Glutamate racemase, the target here, is the bacterial enzyme that supplies D-glutamate for the cell wall.

Target sequence: MKIGVFDSGVGGFSVLKSLLKARLFDEIIYYGDSARVPYGTKDPTTIKQFGLEALDFFKPHEIELLIVACNTASALALEEMQKYSKIPIVGVIEPSILAIKRQVEDKNAPILVLGTKATIQSNAYDNALKQQGYLNISHLATSLFVPLIEESILEGELLETCMHYYFTPLEILPEVIILGCTHFPLIAQKIEGYFMGHFALPTPPLLIHSGDAIVEYLQQKYALKNNACTFPKVEFHASGDVIWLERQAKEWLKL

The site is mostly helical, with nonpolar and aromatic residues such as L144, P147, L148, L158 and Y165 lying among charged ones such as K117, E150, E151 and E157. A 63-residue minibinder meets it with two helices and their connecting loop.

Starting binder: FNLSPEEVREAFYLIEKEKRIAREIIKTARRDAESEEDFEEMEEIVNMAYESFKRKQLEKLNQ

Computed backbone of the complex, before any changes:
Amino acid sequence: MKIGVFDSGVGGFSVLKSLLKARLFDEIIYYGDSARVPYGTKDPTTIKQFGLEALDFFKPHEIELLIVACNTASALALEEMQKYSKIPIVGVIEPSILAIKRQVEDKNAPILVLGTKATIQSNAYDNALKQQGYLNISHLATSLFVPLIEESILEGELLETCMHYYFTPLEILPEVIILGCTHFPLIAQKIEGYFMGHFALPTPPLLIHSGDAIVEYLQQKYALKNNACTFPKVEFHASGDVIWLERQAKEWLKL
Amino acid sequence: FNLSPEEVREAFYLIEKEKRIAREIIKTARRDAESEEDFEEMEEIVNMAYESFKRKQLEKLNQ
């Protein structure tokens, strides 16, 4: 089975990593629209148009399923893309909510949504969580995590000072943390360690990772199973510098 | 205890390396920022973190 992964840039590699580990597919076409990042500053009409252009990019590749890894495109373009697509298209929000629903029975469990300012201000996760009956939701715009991760700062004092700035004002300590940006899974262990260490939590919070949530969703919805015999072939494309994108992929994926 | 010449050189190397990293993060933050206020907040955090790192390295040299 041949699939596509669409992202605005390199953040989609966290989703790609989960897909590669699951070995559900034979071939993955990754398209990063890196020439037009960031998506978070653009109006909804522009993001919808970019989504439709991504469909045109994937058409000659004859993919059977498209994954929209980008949070902004999932929030603003997914429905429009689905109208014009003959193949299934899956975003990041619905799978993440379903993963919470399966793992978090307590509707009063404190949930923290991390994201960029654009993601938090969209209310996409807040609305979807409330629709499923979750009542105790906090939001935190952690925008500086994106440039830190893009510069490969995955540990050390710069990251720890940034986490301290963002997390020390929290009034409600979370039992669940939604990593509402495709970049954030790369520092998930550091986020967990901050909460365990600084707040002296007895058990780690549950971290919701979009890539893992999508894999579980696809396995259930399409009755897909692991193919242990082969590692998926990955083909990288970019609207910007594809050589740079492939280099970033090797670092993020440890290939 | 007295620090070796190698330890002194490493401390200044780390300070300069961290300064370059902070500068690159600020450039990326300017590109990614959703507003001037958002950028100024990110820049302030990065500069504070760098100054803290630099201070710790210099304190090691005085011990």

All structures and binding effects described here come from computation rather than experiment. Each variant edits the binder and is compared with the parent sequence, the best design up to that point.

## Variant 1: position 18

The edit is E to D at position 18, in helix 1, where glutamate rests against target L158. It is predicted to weaken binding and is set aside. Aspartate keeps the charge but has no steady target contact, probably because it is one methylene shorter.

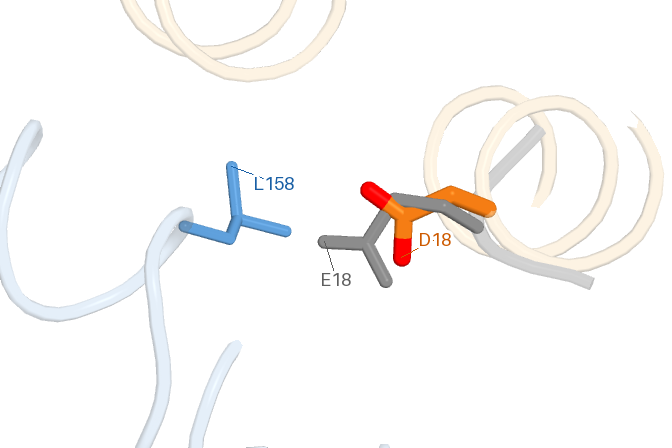
E to D at position 18, with the old side chain gray, the new one orange and target L158 blue. Dashes in these pictures mark polar contacts in a single prediction; some don't hold up in repeat predictions, and the text doesn't count them.

## Variant 2: position 56

In helix 2, K to Y at position 56 replaces a lysine that lies against target E157 and forms a salt bridge with it. The edit is predicted to be neutral, and lysine stays. Tyrosine finds no lasting partner, which suggests that this ion pair contributes little.

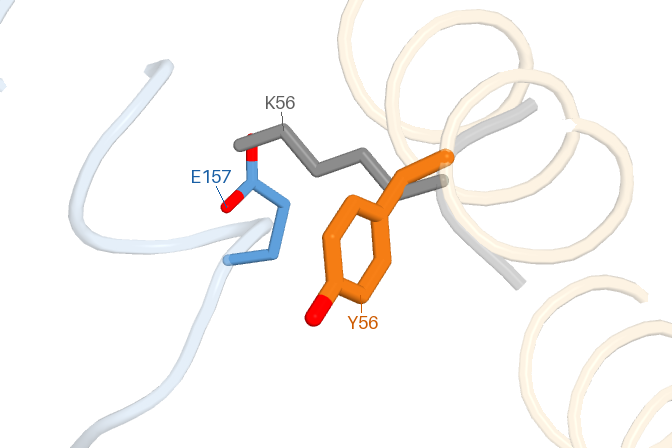
K to Y at position 56, beside target E157.

## Variant 3: position 25

I to L at position 25 alters a helix 1 residue that touches target L148, E151 and I153. The variant outperforms the parent sequence in silico and takes its place.

Leucine keeps L148 and I153, leaves E151, and adds target L144, P147 and L158. Elsewhere, binder I45 gains target Y166, binder M48 gains target Y165, and binder E24 no longer sits so close to the like charge of E151. Moving the branch one carbon farther from the backbone seems to fit this nonpolar patch better.

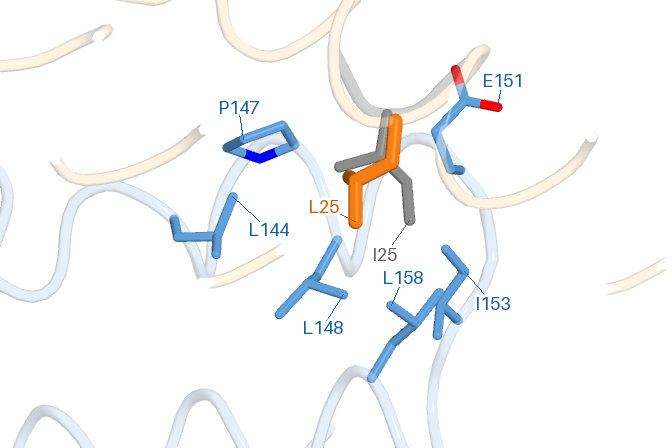
I to L at position 25, among target L144, P147, L148, E151, I153 and L158.

## Variant 4: position 45

I to V at position 45 trims a helix 2 side chain nestled against target L144, C162, Y165 and Y166. The change is computed to be unfavorable and is dropped. Valine retains only Y165, and the binder also loses the D38 salt bridge to target K117 and the E41 hydrogen bond to Y165. Isoleucine's extra carbon may help seat this whole stretch of helix.

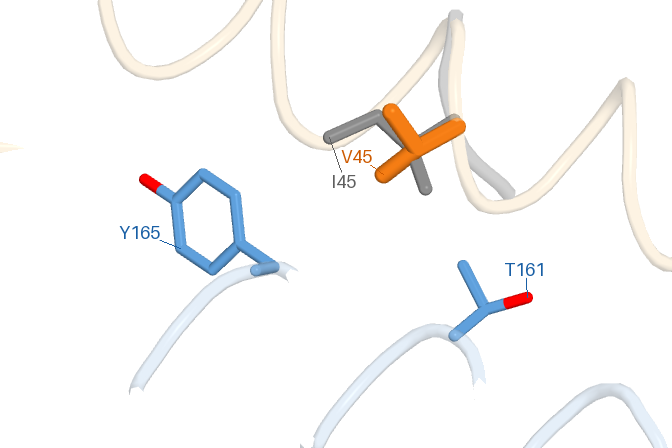
I to V at position 45, with target T161 and Y165 and the old binder overlaid on the new pose.

## Variant 5: position 24

The glutamate replaced by E to R at position 24, in helix 1, only grazes target E151. This edit is predicted to strengthen binding and is carried forward. Arginine lies along E151 and forms a salt bridge with it, so the gain plausibly comes from offering an acidic neighbor a long side chain of opposite charge.

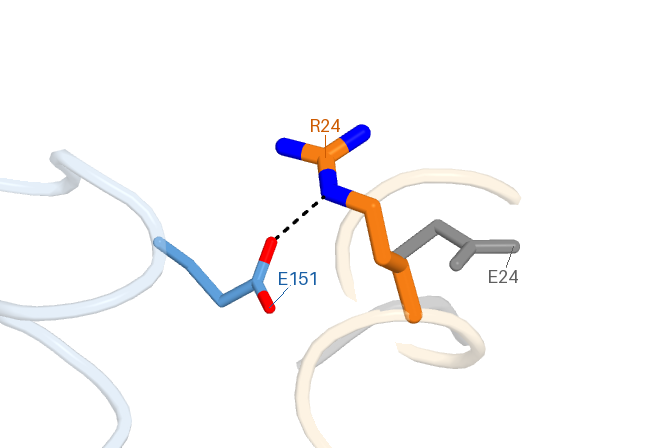
E to R at position 24, next to target E151.

## Variant 6: position 41

E to I at position 41 replaces a helix 2 glutamate that both touches target Y165 and hydrogen-bonds to it. The edit is predicted to be strongly deleterious, so glutamate remains.

Isoleucine still meets Y165, but its side chain cannot form the hydrogen bond. In helix 1, binder L25, T28 and A29 lose packing against target I153, E151 and P147, respectively. The polar link may therefore help position both helices.

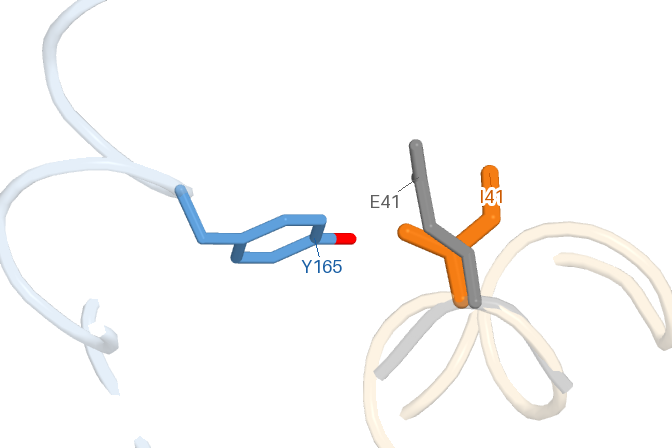
E to I at position 41, near target Y165, with the old binder superimposed on the new pose.

## Variant 7: position 42

Methionine in helix 2 contacts target S143 and L144 before the edit M to S at position 42. The variant is about level by the score, and the parent sequence stands. Serine only brushes L144, implying that methionine's bulk is dispensable.

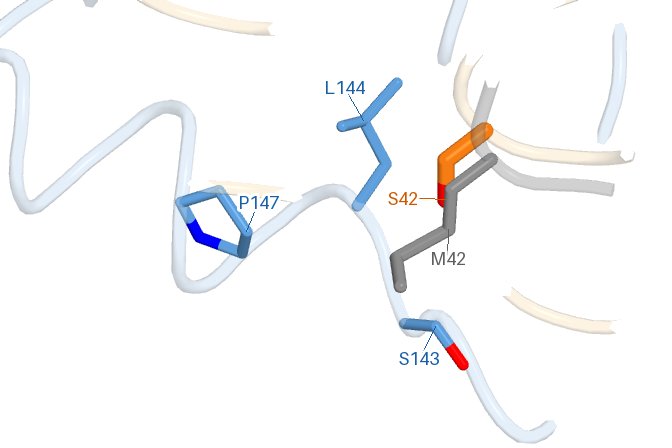
M to S at position 42, with target S143, L144 and P147.

## Variant 8: position 42

M to F at position 42 puts an aromatic ring where methionine meets target S143 and L144. Predicted binding is essentially unchanged, and the edit is not kept. Phenylalanine preserves both contacts, while binder D32 gains target P38 and binder E34 loses its hydrogen bond to the backbone of target A118. Extra bulk appears to bring no net advantage.

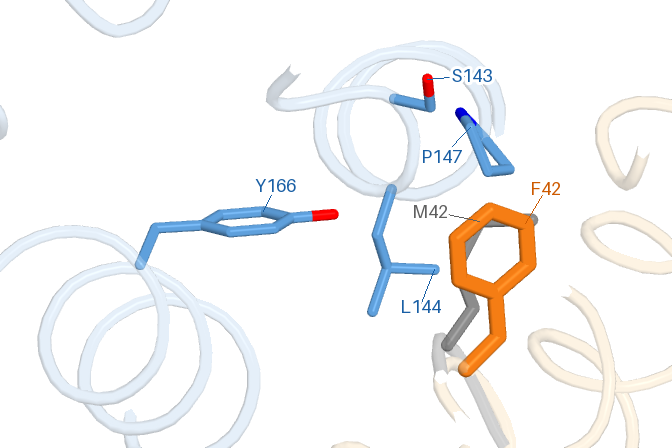
M to F at position 42, with target S143, L144, P147 and Y166.

## Variant 9: position 42

M to Q at position 42 exchanges the same methionine, against target S143 and L144, for an amide of similar length. This variant underperforms in silico, leaving methionine in place.

Glutamine holds only L144. Binder A29 loses target P147, and binder E34 loses target A118, although the latter loss is tolerated with phenylalanine. The contacts do not fully explain the result, but a long polar side chain may pay a desolvation cost beside L144 that small serine avoids.

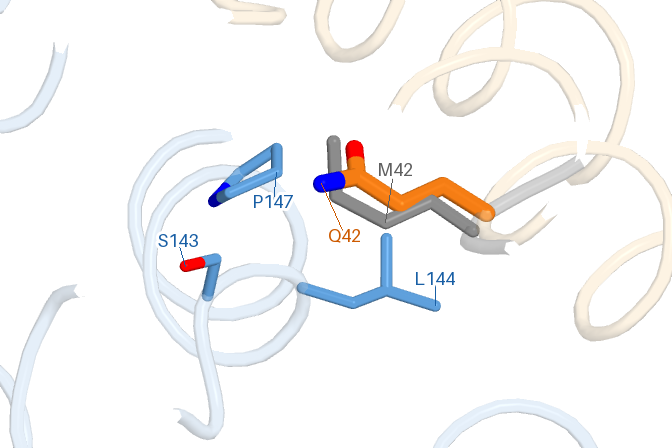
M to Q at position 42, with target S143, L144 and P147.

## Variant 10: position 25

L to I at position 25 restores the starting residue where leucine touches target L144, P147, L148, I153 and L158. The variant is inferior by the score, and leucine is retained. Isoleucine returns to target L148, E151 and I153. Since the two residues are isomers, shape is again the likely cause.

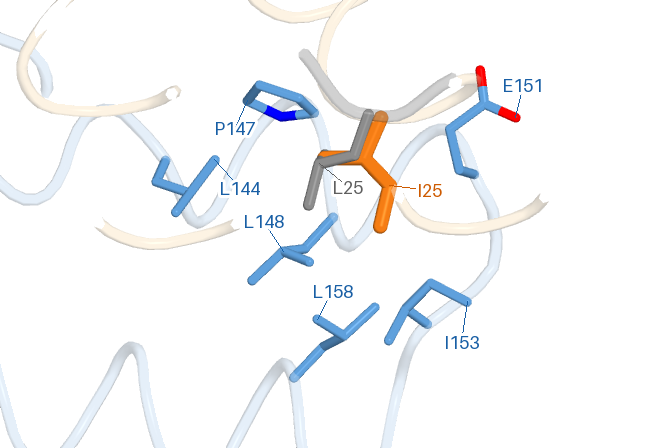
L to I at position 25, amid target L144, P147, L148, E151, I153 and L158.

## Variant 11: position 32

D to F at position 32 replaces a helix 1 aspartate near the like charge of target E150. The edit is predicted to be beneficial and joins the parent sequence. The ring settles against target V37, P38, V146, P147 and E150. Both new nonpolar packing and relief of repulsion may contribute, and this variant cannot separate them.

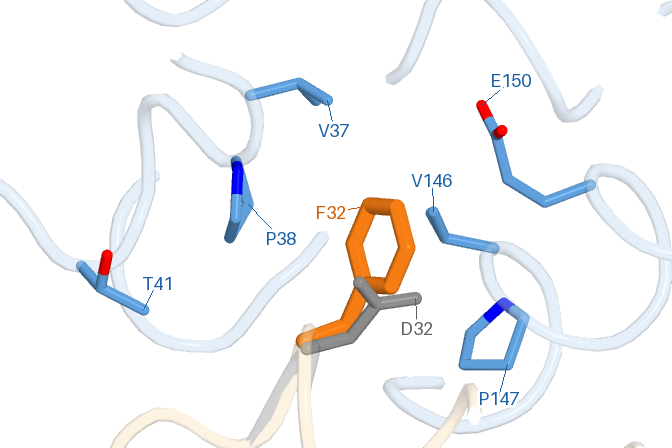
D to F at position 32, with target V37, P38, T41, V146, P147 and E150.

## Variant 12: position 12

F to L at position 12 changes a helix 1 residue with no persistent target contact. The computed effect is neutral, and phenylalanine stays. Leucine makes no steady contact either, as expected for a position outside the interface.

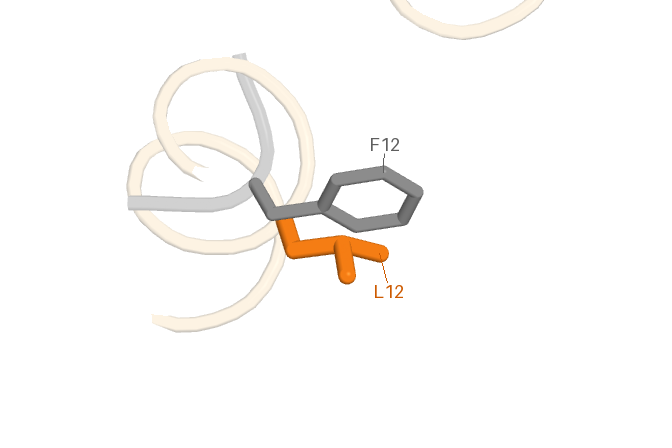
F to L at position 12, with no target residue near enough to draw.

## Variant 13: position 46

In helix 2, V to F at position 46 enlarges a side chain that abuts target L144. The variant underperforms by a wide margin in silico and is discarded.

Phenylalanine reaches target L144, P147, L148 and C162. However, binder L25 loses L144, and binder D38 loses its packing against target K117 and its hydrogen bond to target S143. The ring probably crowds an already filled space, gaining contacts at the expense of other binder residues.

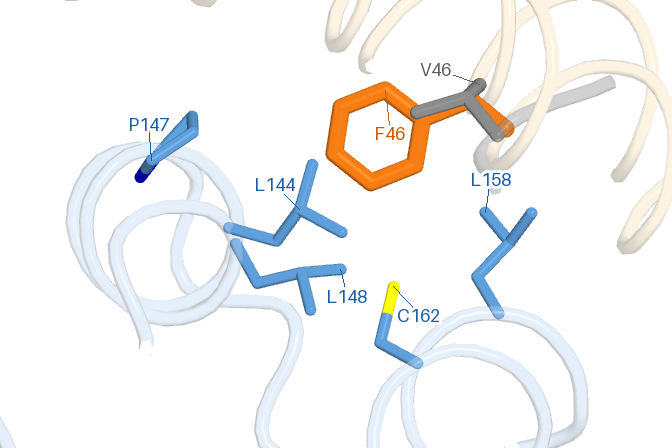
V to F at position 46, among target L144, P147, L148, L158 and C162.

## Variant 14: position 18

E to K at position 18 reverses the charge of a residue that now only skims target E157 and L158. The variant performs about equally in silico and is not adopted. Lysine rests against L158, while binder L25 loses that contact. Taken with the aspartate result in an earlier parent sequence, this suggests that reach matters more here than charge.

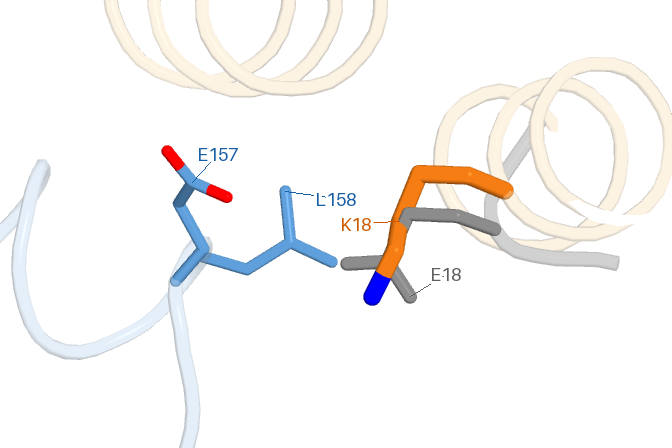
E to K at position 18, beside target E157 and L158.

## Variant 15: position 31

R to L at position 31 replaces a helix 1 arginine in faint contact with target V37 and P38. The edit is predicted to be neutral, so arginine remains. Leucine lightly touches target P38 and T41, and binder F32 loses V37. The position seems too peripheral for this exchange to matter.

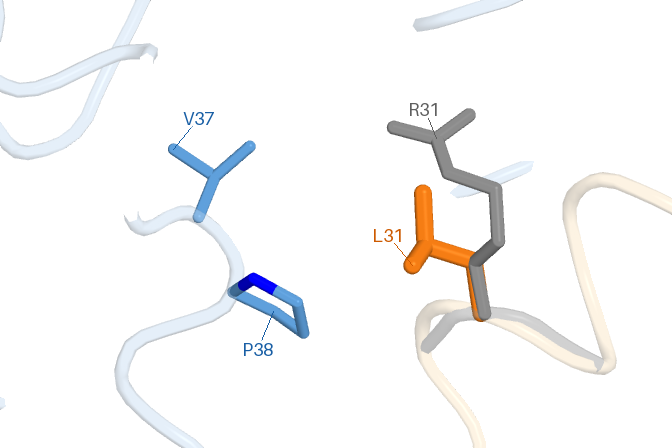
R to L at position 31, near target V37 and P38.

## The resulting design

The best design carries I to L at position 25, E to R at position 24 and D to F at position 32. It is far superior to the start by the score, and its interface is predicted with confidence.

Final binder: FNLSPEEVREAFYLIEKEKRIARRLIKTARRFAESEEDFEEMEEIVNMAYESFKRKQLEKLNQ

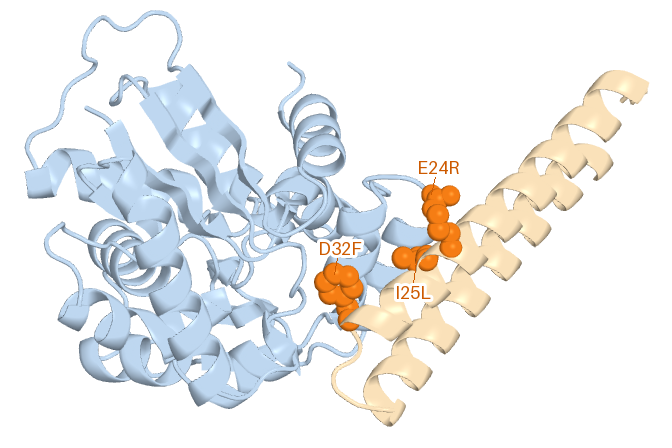
The final complex, with the target pale blue, the binder pale orange and side chains that differ from the start as orange spheres.

## What the target wants

On binder helix 1, the predictions favor leucine at 25 for the nonpolar patch around target L148, arginine at 24 opposite target E151, and phenylalanine at 32 against target P38, V146 and P147. On helix 2, they favor a hydrogen-bonding glutamate at 41 for target Y165, isoleucine at 45 against target L144, C162, Y165 and Y166, and a compact valine at 46. Binder positions 12, 31 and 56 tolerate the edits tried, 42 accepts serine or phenylalanine, and 18 accepts a long side chain of either charge.

The predictions argue most strongly against a bulky ring at binder position 46 and against trading the glutamate at 41 for isoleucine. They also disfavor shortening 18 or 45, isoleucine at 25, glutamine at 42, and acidic residues at 24 and 32, beside the target's own glutamates.